# Side-chain swaps in a nanobody against a bacterial toxin

The target was the toxin component of a bacterial toxin-antitoxin system.

Target sequence: MKYVDWDETKNKLLKRDRDVCFEDVMIAIDEGGALDLIPHPNQKKYPQQQIIVVNINGYAYLVPFVENNEAMFFKTIIPSRKATKKYLIQKS

Starting nanobody, numbered sequentially along the chain: QLQLVESGGGLVQAGGSLRLSCTASGSTGLAGWFRQGPGKEREFVAYIFAGAGNGYYADSVKGRFTISRDNAKNTLYLQMNSLKSEDTAVYYCAALNASYPRKLVWGKGTRVTVSS

Folding the sequences together gives this model.
Amino acid sequence: MKYVDWDETKNKLLKRDRDVCFEDVMIAIDEGGALDLIPHPNQKKYPQQQIIVVNINGYAYLVPFVENNEAMFFKTIIPSRKATKKYLIQKS
Amino acid sequence: QLQLVESGGGLVQAGGSLRLSCTASGSTGLAGWFRQGPGKEREFVAYIFAGAGNGYYADSVKGRFTISRDNAKNTLYLQMNSLKSEDTAVYYCAALNASYPRKLVWGKGTRVTVSS
């Protein structure tokens, strides 16, 4: 893995439809906003996918990604009420 | 510029343990370990995000290696247990660079030799 990358068409759609983009994820990761790393719940359909739980402006997002020898590819950015409640409201 | 310095490499007998450290000159979001064995390409070992409690591992090291970090010291660790001769490699620390967020920054490496 040498790069982090993503589909720019998908990035534009996320910004338009969800007001969030992959650059926001990178900023959140750099600022310590990565809250957890979990395996994708559907490993049969998405083998070797992992999910980063990230805090962006007080809300938690799920960022599925895949990786190989050259790159880590972010797939999408999913807002999650469950993750927001678990990681940002219900502190242990 | 972000700088990474590895330490803790050395000679160890098979079945033994070794702990690698990587000190960063600043905070990092994503950090990890890679290795390059003799005559082989550099391969992924493990990575971990700041704030996350767990890491992600290559299949060849699962259950034997544990990645962790101390964010207050800007330090990344790799605990290597049950070492095998196949683990002989130069181990590299890598992290995301805030100035170039898509490209990893690399340390100079630390040598690990596992003898029979």
């Amino acid at each position: 893995m040498k790069y982090v990358d993503w589909d720019e068409t998908k990035n534009k759609l996320l910004k338009r439809d969800r007001d969030v983009c992959f650059e926001d994820v990178m900023i959140a990761i750099d600022e310590g906003g990565a809250l957890d790393l979990i395996p994708h719940p559907n490993q049969k359909k998405y083998p070797q996918q992992q999910i980063i739980v990230v805090n962006i402006n007080g809300y938690a997002y799920l960022v599925p990604f895949v990786e190989n020898n050259e790159a880590m590819f972010f797939k999408t950015i999913i807002p999650s009420r469950k993750a927001t409640k678990k990681y940002l409201i219900q502190k242990s | 510029q972000l700088q990474l310095v590895e330490s803790g490499g050395g000679l160890v007998q098979a079945g033994g343990s070794l702990r690698l450290s990587c000190t960063a000159s600043g905070s990092t979001g994503l950090a990890g370990w890679f290795r390059q064995g003799p005559g082989k390409e550099r391969e992924f070992v493990a990575y971990i995000f700041a704030g996350a409690g767990n890491g992600y591992y290559a299949d060849s090291v699962k259950g034997r290696f544990t990645i962790s970090r101390d964010n207050a010291k800007n330090t990344l660790y790799l605990q290597m247990n049950s070492l095998k001769s196949e683990d002989t490699a130069v181990y590299y620390c890598a992290a995301l660079n805030a100035s170039y967020p898509r490209k990893l920054v690399w340390g100079k490496g630390t040598r690990v030799t596992v003898s029979s």

The structures and binding effects described here, however plausible, were computed and not measured.

## Step 1: A98T

Swapping in A98T was predicted to leave the nanobody an equally good binder. Alanine had only grazed target D30, whereas threonine packed against it. The closer fit brought no clear benefit, and the starting design remained the parent, the best design so far and the basis for the next swap.

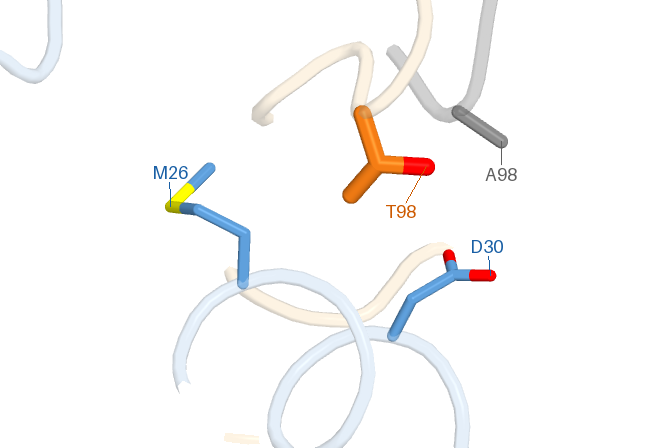
A98T beside target M26 and D30, with the old side chain in gray, the new one in orange and target residues in blue. The close-ups each come from a single predicted structure, whose polar contacts are dashed; the text goes by what most predictions agree on, which may be fewer bonds.

## Step 2: Y47L/L104D

Predicted affinity was retained with Y47L/L104D. Y47 had rested on target F65, E67 and M72, but leucine only brushed M72. L104 had lain against target M1 and K2, with a backbone hydrogen bond to K2; aspartate instead touched and hydrogen-bonded to target Y3.

The pose shifted, and binder R102 lost its bonds to target V4 and D5. New contacts, including binder L30 on target I29 and binder Y56 on target F65, may have compensated. Neither swap was kept.

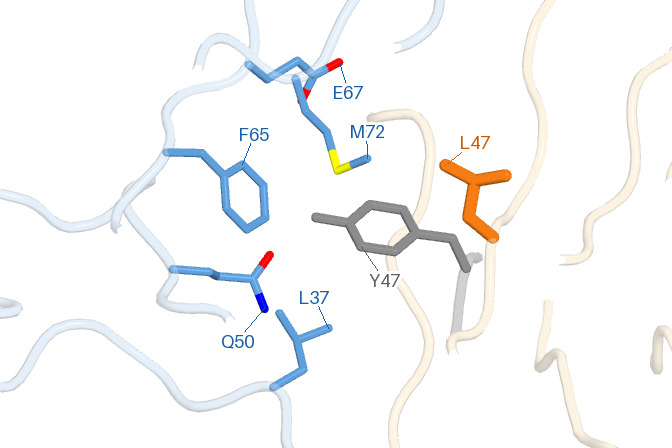
Y47L among target L37, Q50, F65, E67 and M72.

## Step 3: A52V

The A52V variant was predicted to bind more tightly than the parent. Alanine had touched target D36 and made a backbone hydrogen bond with target A34. Valine lost that bond but lay along target A34, L35 and D36, so its branched side chain probably gained by burying more of this surface. This variant became the parent.

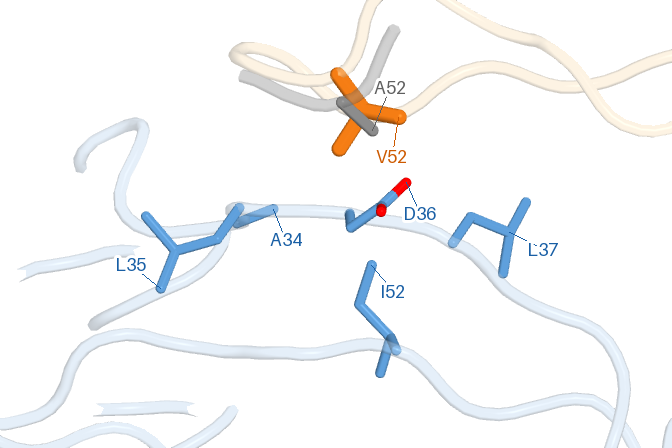
A52V with target A34, L35, D36 and L37.

## Step 4: L96F

Introducing L96F gave a binder expected to match the parent. Leucine already packed against target V4 and M26. Phenylalanine kept both and reached target Y3, while binder F49 picked up target F65. These extra contacts did not translate into an advantage, and leucine stayed.

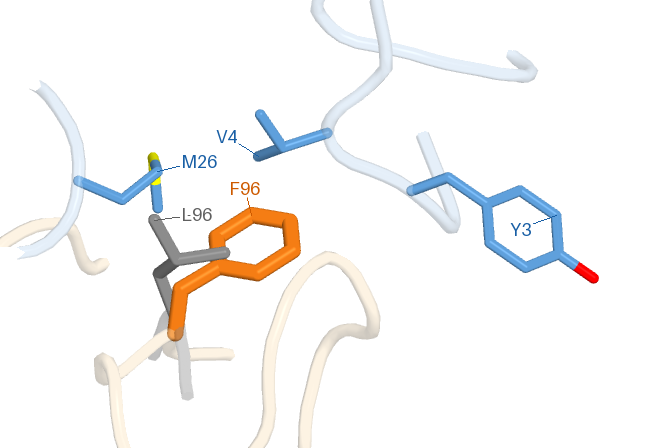
L96F near target Y3, V4 and M26.

## Step 5: A50Q/V52K

Computed affinity fell sharply with A50Q/V52K. In the parent, A50 had skimmed target G32 and A34, and V52 had covered target A34 through D36. The variant could not be placed reliably, leaving no new contacts to interpret. A charged lysine may have been a poor substitute for valine's compact packing, but the swaps were not tested apart. Both were discarded.

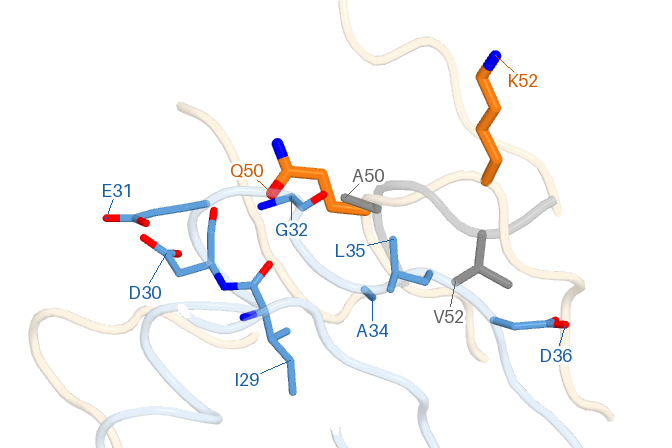
A50Q/V52K laid onto the parent's pose, near target D30, G32, A34, L35 and D36.

## Step 6: Y47T/R102K

The modelled complex with Y47T/R102K was less tight than the parent's. Threonine exchanged tyrosine's contacts with target F65, E67 and M72, including a hydrogen bond to E67, for packing and a hydrogen bond at target Y3. Lysine preserved arginine's salt bridge to target D5 and contact with W6, and added a bridge to E8, but lost the backbone hydrogen bond with V4.

Binder residues 30 to 32 also engaged target Y3, while binder F49 left target A34 and L37. The rearrangement apparently cost more than it returned, though neither swap could be blamed alone. The parent was retained.

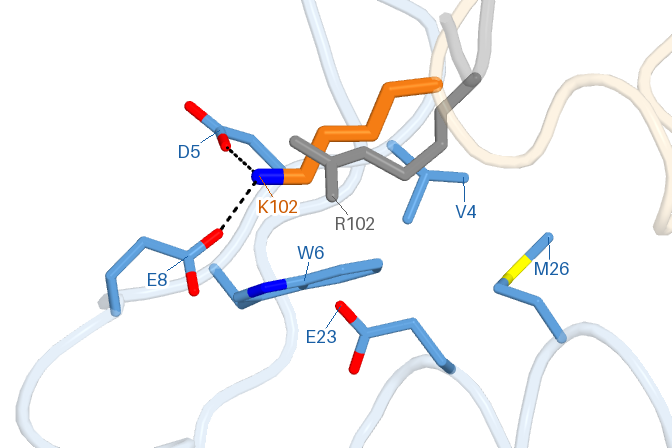
R102K alongside target V4, D5, W6 and E8.

## Step 7: A98D

Swapping in A98D was predicted to make a far weaker binder. Alanine sat against target D30 in the parent, and no dependable pose emerged with aspartate. Because the similarly sized but neutral threonine had been tolerated earlier, repulsion between two carboxylates was the likely cause. The swap was dropped.

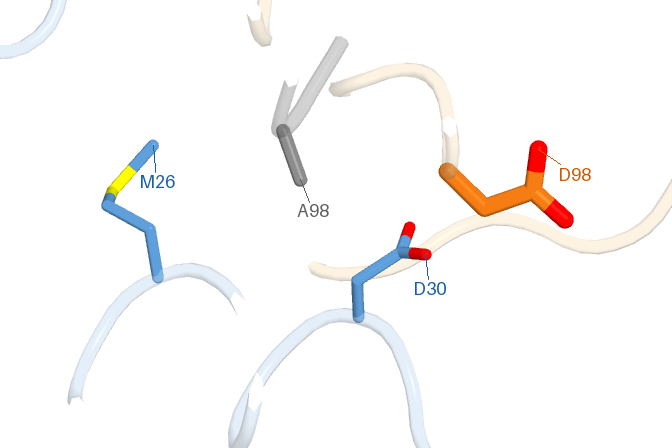
A98D laid onto the parent's pose, beside target M26 and D30.

## Step 8: A50I

With A50I, predicted affinity held at the parent's level. Like alanine, isoleucine made only glancing contact with target G32 and A34, and it reached target I29 just as lightly. The added hydrophobic bulk seemed to find nothing firm to rest on, and it was not carried forward.

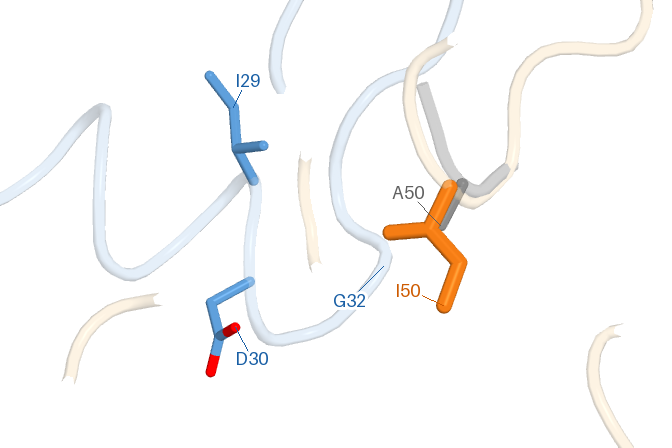
A50I near target I29, D30 and G32.

## Step 9: F49M

The F49M variant was expected to hold the target less tightly than the parent did. Phenylalanine had spanned a hydrophobic patch formed by target I29, A34, L37 and I52. Methionine missed L37, and binder L30 lost contact with target M72. A slender, flexible chain probably covered the patch less well than a broad ring, and F49 was kept.

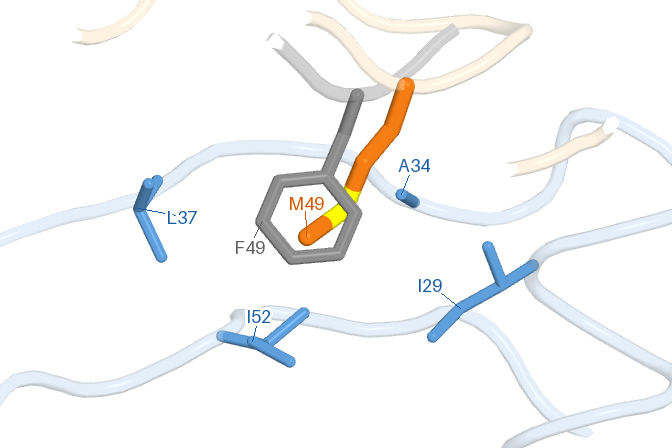
F49M with target I29, A34, L37 and I52.

## Step 10: R102Y

Predicted affinity was greatly diminished by R102Y. Arginine had combined a salt bridge to target D5, packing against W6 and a backbone hydrogen bond with V4. The variant's placement was too uncertain to assign contacts, but tyrosine lacked the charge to pair with D5, which plausibly contributed. The parent stood.

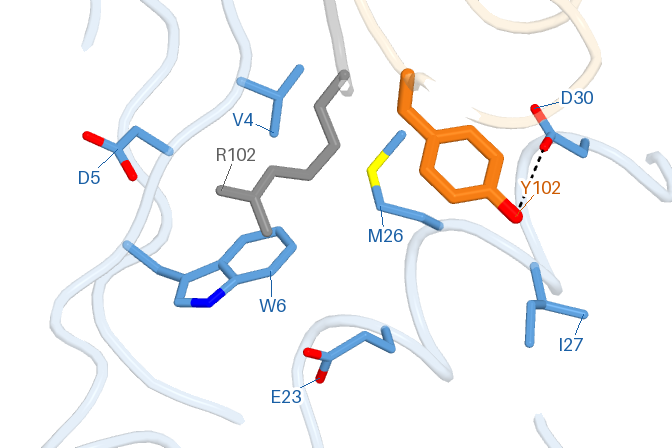
R102Y in the vicinity of target V4, D5, W6, E23 and M26.

## Step 11: F49I

Introducing F49I left a weaker binder in the prediction. Of the hydrophobic patch beneath the ring, isoleucine reached only target I52. The backbone hydrogen bonds from binder R102 and L104 to target V4 and K2 also disappeared. Together with F49M, this suggested that the site needed phenylalanine's shape and reach as well as its hydrophobicity. The swap was rejected.

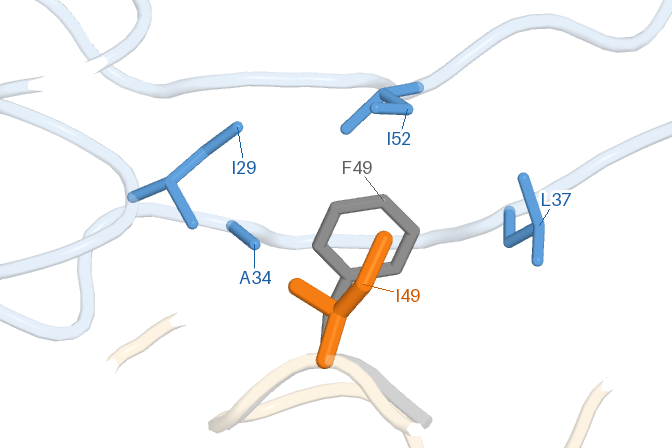
F49I facing target I29, A34, L37 and I52.

## Step 12: A50M

The computed complex with A50M was less tight than the parent's. Methionine made no stable target contact where alanine had skimmed G32 and A34. Binder R102 and L104 again lost their backbone bonds, and binder E41 approached the like-charged target E70. These changes may have outweighed gains such as a hydrogen bond from binder N54 to target D36, though the contacts did not reveal how methionine caused them. Alanine stayed.

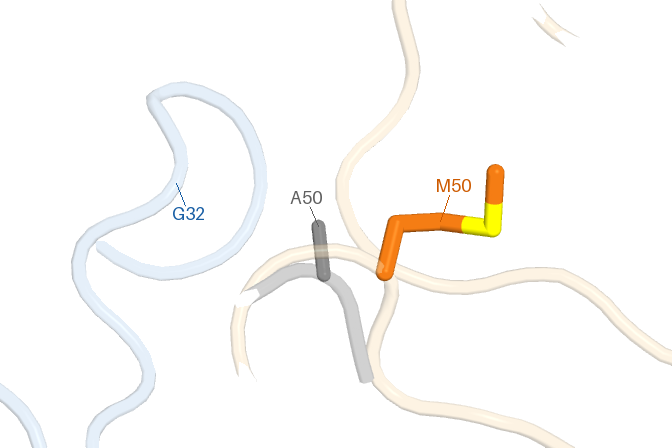
A50M and target G32.

## Step 13: R102I

Swapping in R102I was expected to leave a much weaker binder. No trustworthy pose was found to compare with arginine's hold on target V4, D5 and W6. An aromatic and an aliphatic replacement had now both fared badly, pointing to a need for a long, positively charged side chain near target D5 and E8. Arginine was kept.

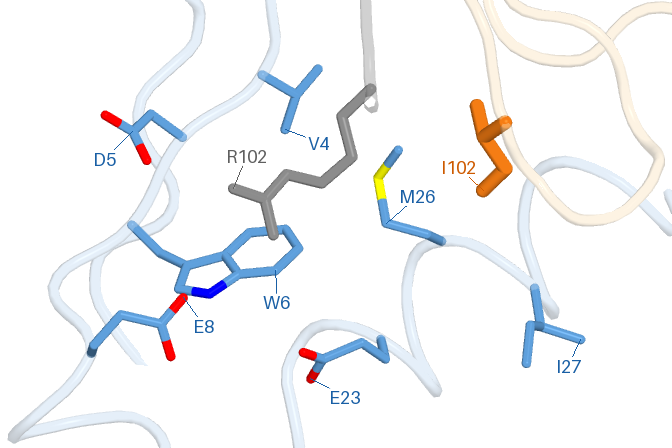
R102I laid onto the parent's pose, near target V4, D5, W6 and E8.

## Step 14: A50R

Predicted affinity improved over the parent with A50R. Where alanine had hardly met the target, arginine packed against target G32 and hydrogen-bonded to the backbone of D30. Binder F49 traded target A34 for F65, and binder V52 released target L35.

Since isoleucine and methionine had not helped, arginine probably benefited from pairing length with a hydrogen-bonding tip. Glutamine, also a donor, had been tried only alongside V52K and offered no clean comparison. The A50R variant became the parent.

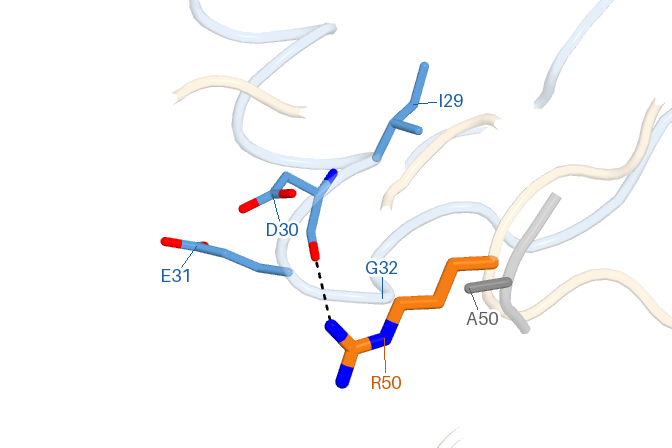
A50R beside target I29, D30, E31 and G32.

## Step 15: K103E

The K103E variant was modelled as binding more tightly than the parent. Lysine had lightly touched target K2 and Y3, while glutamate settled against target M1. Reversing the charge may have suited the positive K2 nearby, although no salt bridge appeared.

Other changes were mixed and explained the gain only partly. Binder F44 gained a backbone hydrogen bond to target N69, but binder Y47 and L104 lost their hydrogen bonds, and binder R102 drew near the like-charged target K2. K103E was carried forward.

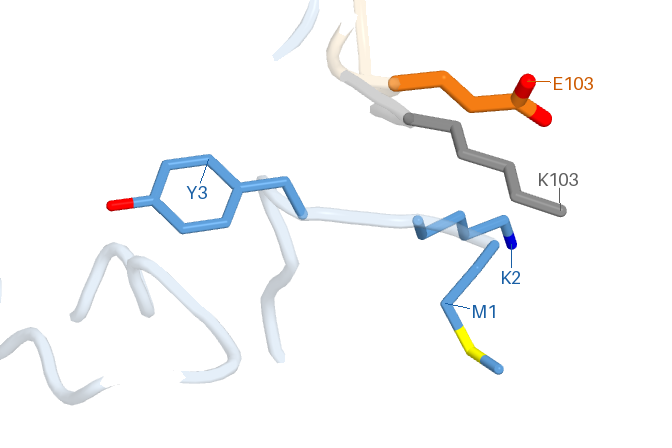
K103E next to target M1, K2 and Y3.

## Step 16: A98H/P101G

Swapping in A98H/P101G was predicted to make a stronger binder. Alanine had scarcely reached target D30 in the parent. Histidine packed against target M26, I27 and D30, and hydrogen-bonded to D30 through both side chain and backbone. Proline had just brushed target M26, and glycine made no lasting contact.

Binder G29 also bonded to target D30, and binder Y47 regained its bond to target E67, while the hydrogen bonds from binder R50 and F44 were lost. Histidine supplied new contacts, but glycine may have freed the loop to present it, so the credit could not be divided. Both swaps were kept.

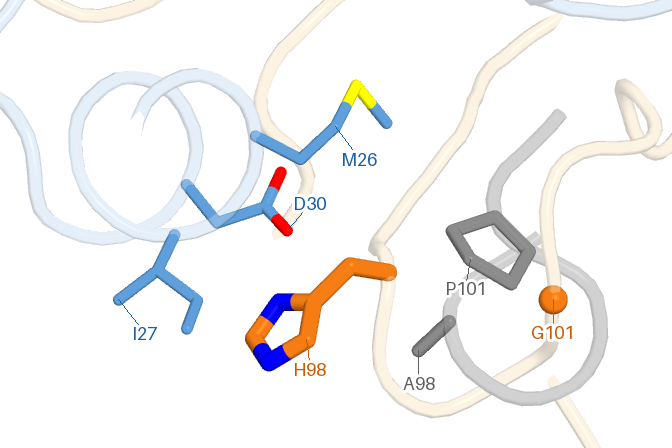
A98H/P101G with target M26, I27 and D30, the parent laid onto the new pose.

## The resulting design: A50R/A52V/A98H/P101G/K103E

The design from step 16 was the best overall and was predicted to bind far better than the starting nanobody, in a confidently modelled pose.

Final sequence: QLQLVESGGGLVQAGGSLRLSCTASGSTGLAGWFRQGPGKEREFVAYIFRGVGNGYYADSVKGRFTISRDNAKNTLYLQMNSLKSEDTAVYYCAALNHSYGRELVWGKGTRVTVSS

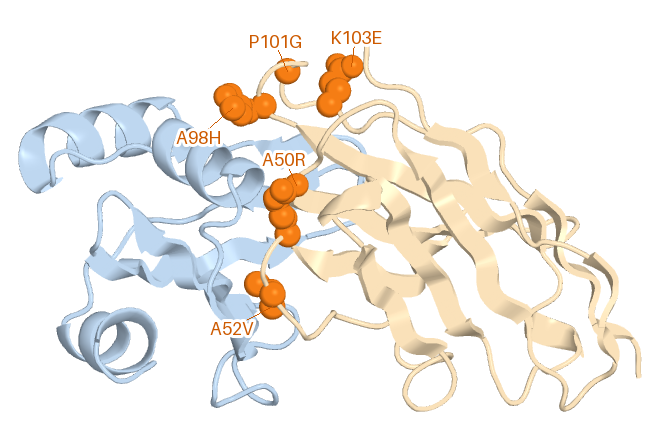
The whole final complex, with the target in pale blue, the binder in pale orange and side chains that differ from the start as orange spheres.

## What the predictions favored

Two original binder residues appeared to carry the interface. Position 49 favored a phenylalanine ring over the hydrophobic patch around target I29, L37 and I52. Position 102 favored arginine, which in the final model paired with target D5 and E8 and rested on W6. Backbone bonds from binder R102 and L104 to target V4 and K2 accompanied these anchors, although losing them did not always lower predicted affinity.

The gains came from nearby binder positions: a compact hydrophobic valine at 52, a long polar arginine at 50, glutamate at 103 near the target's N-terminus, and histidine at 98 against the helix bearing target D30, together with glycine at 101.

The predictions disfavored aspartate at binder position 98, uncharged replacements at 102, methionine or isoleucine at 49, methionine at 50, and the pairs A50Q/V52K and Y47T/R102K. Extra hydrophobic bulk alone, at 50 or 96, brought no predicted gain.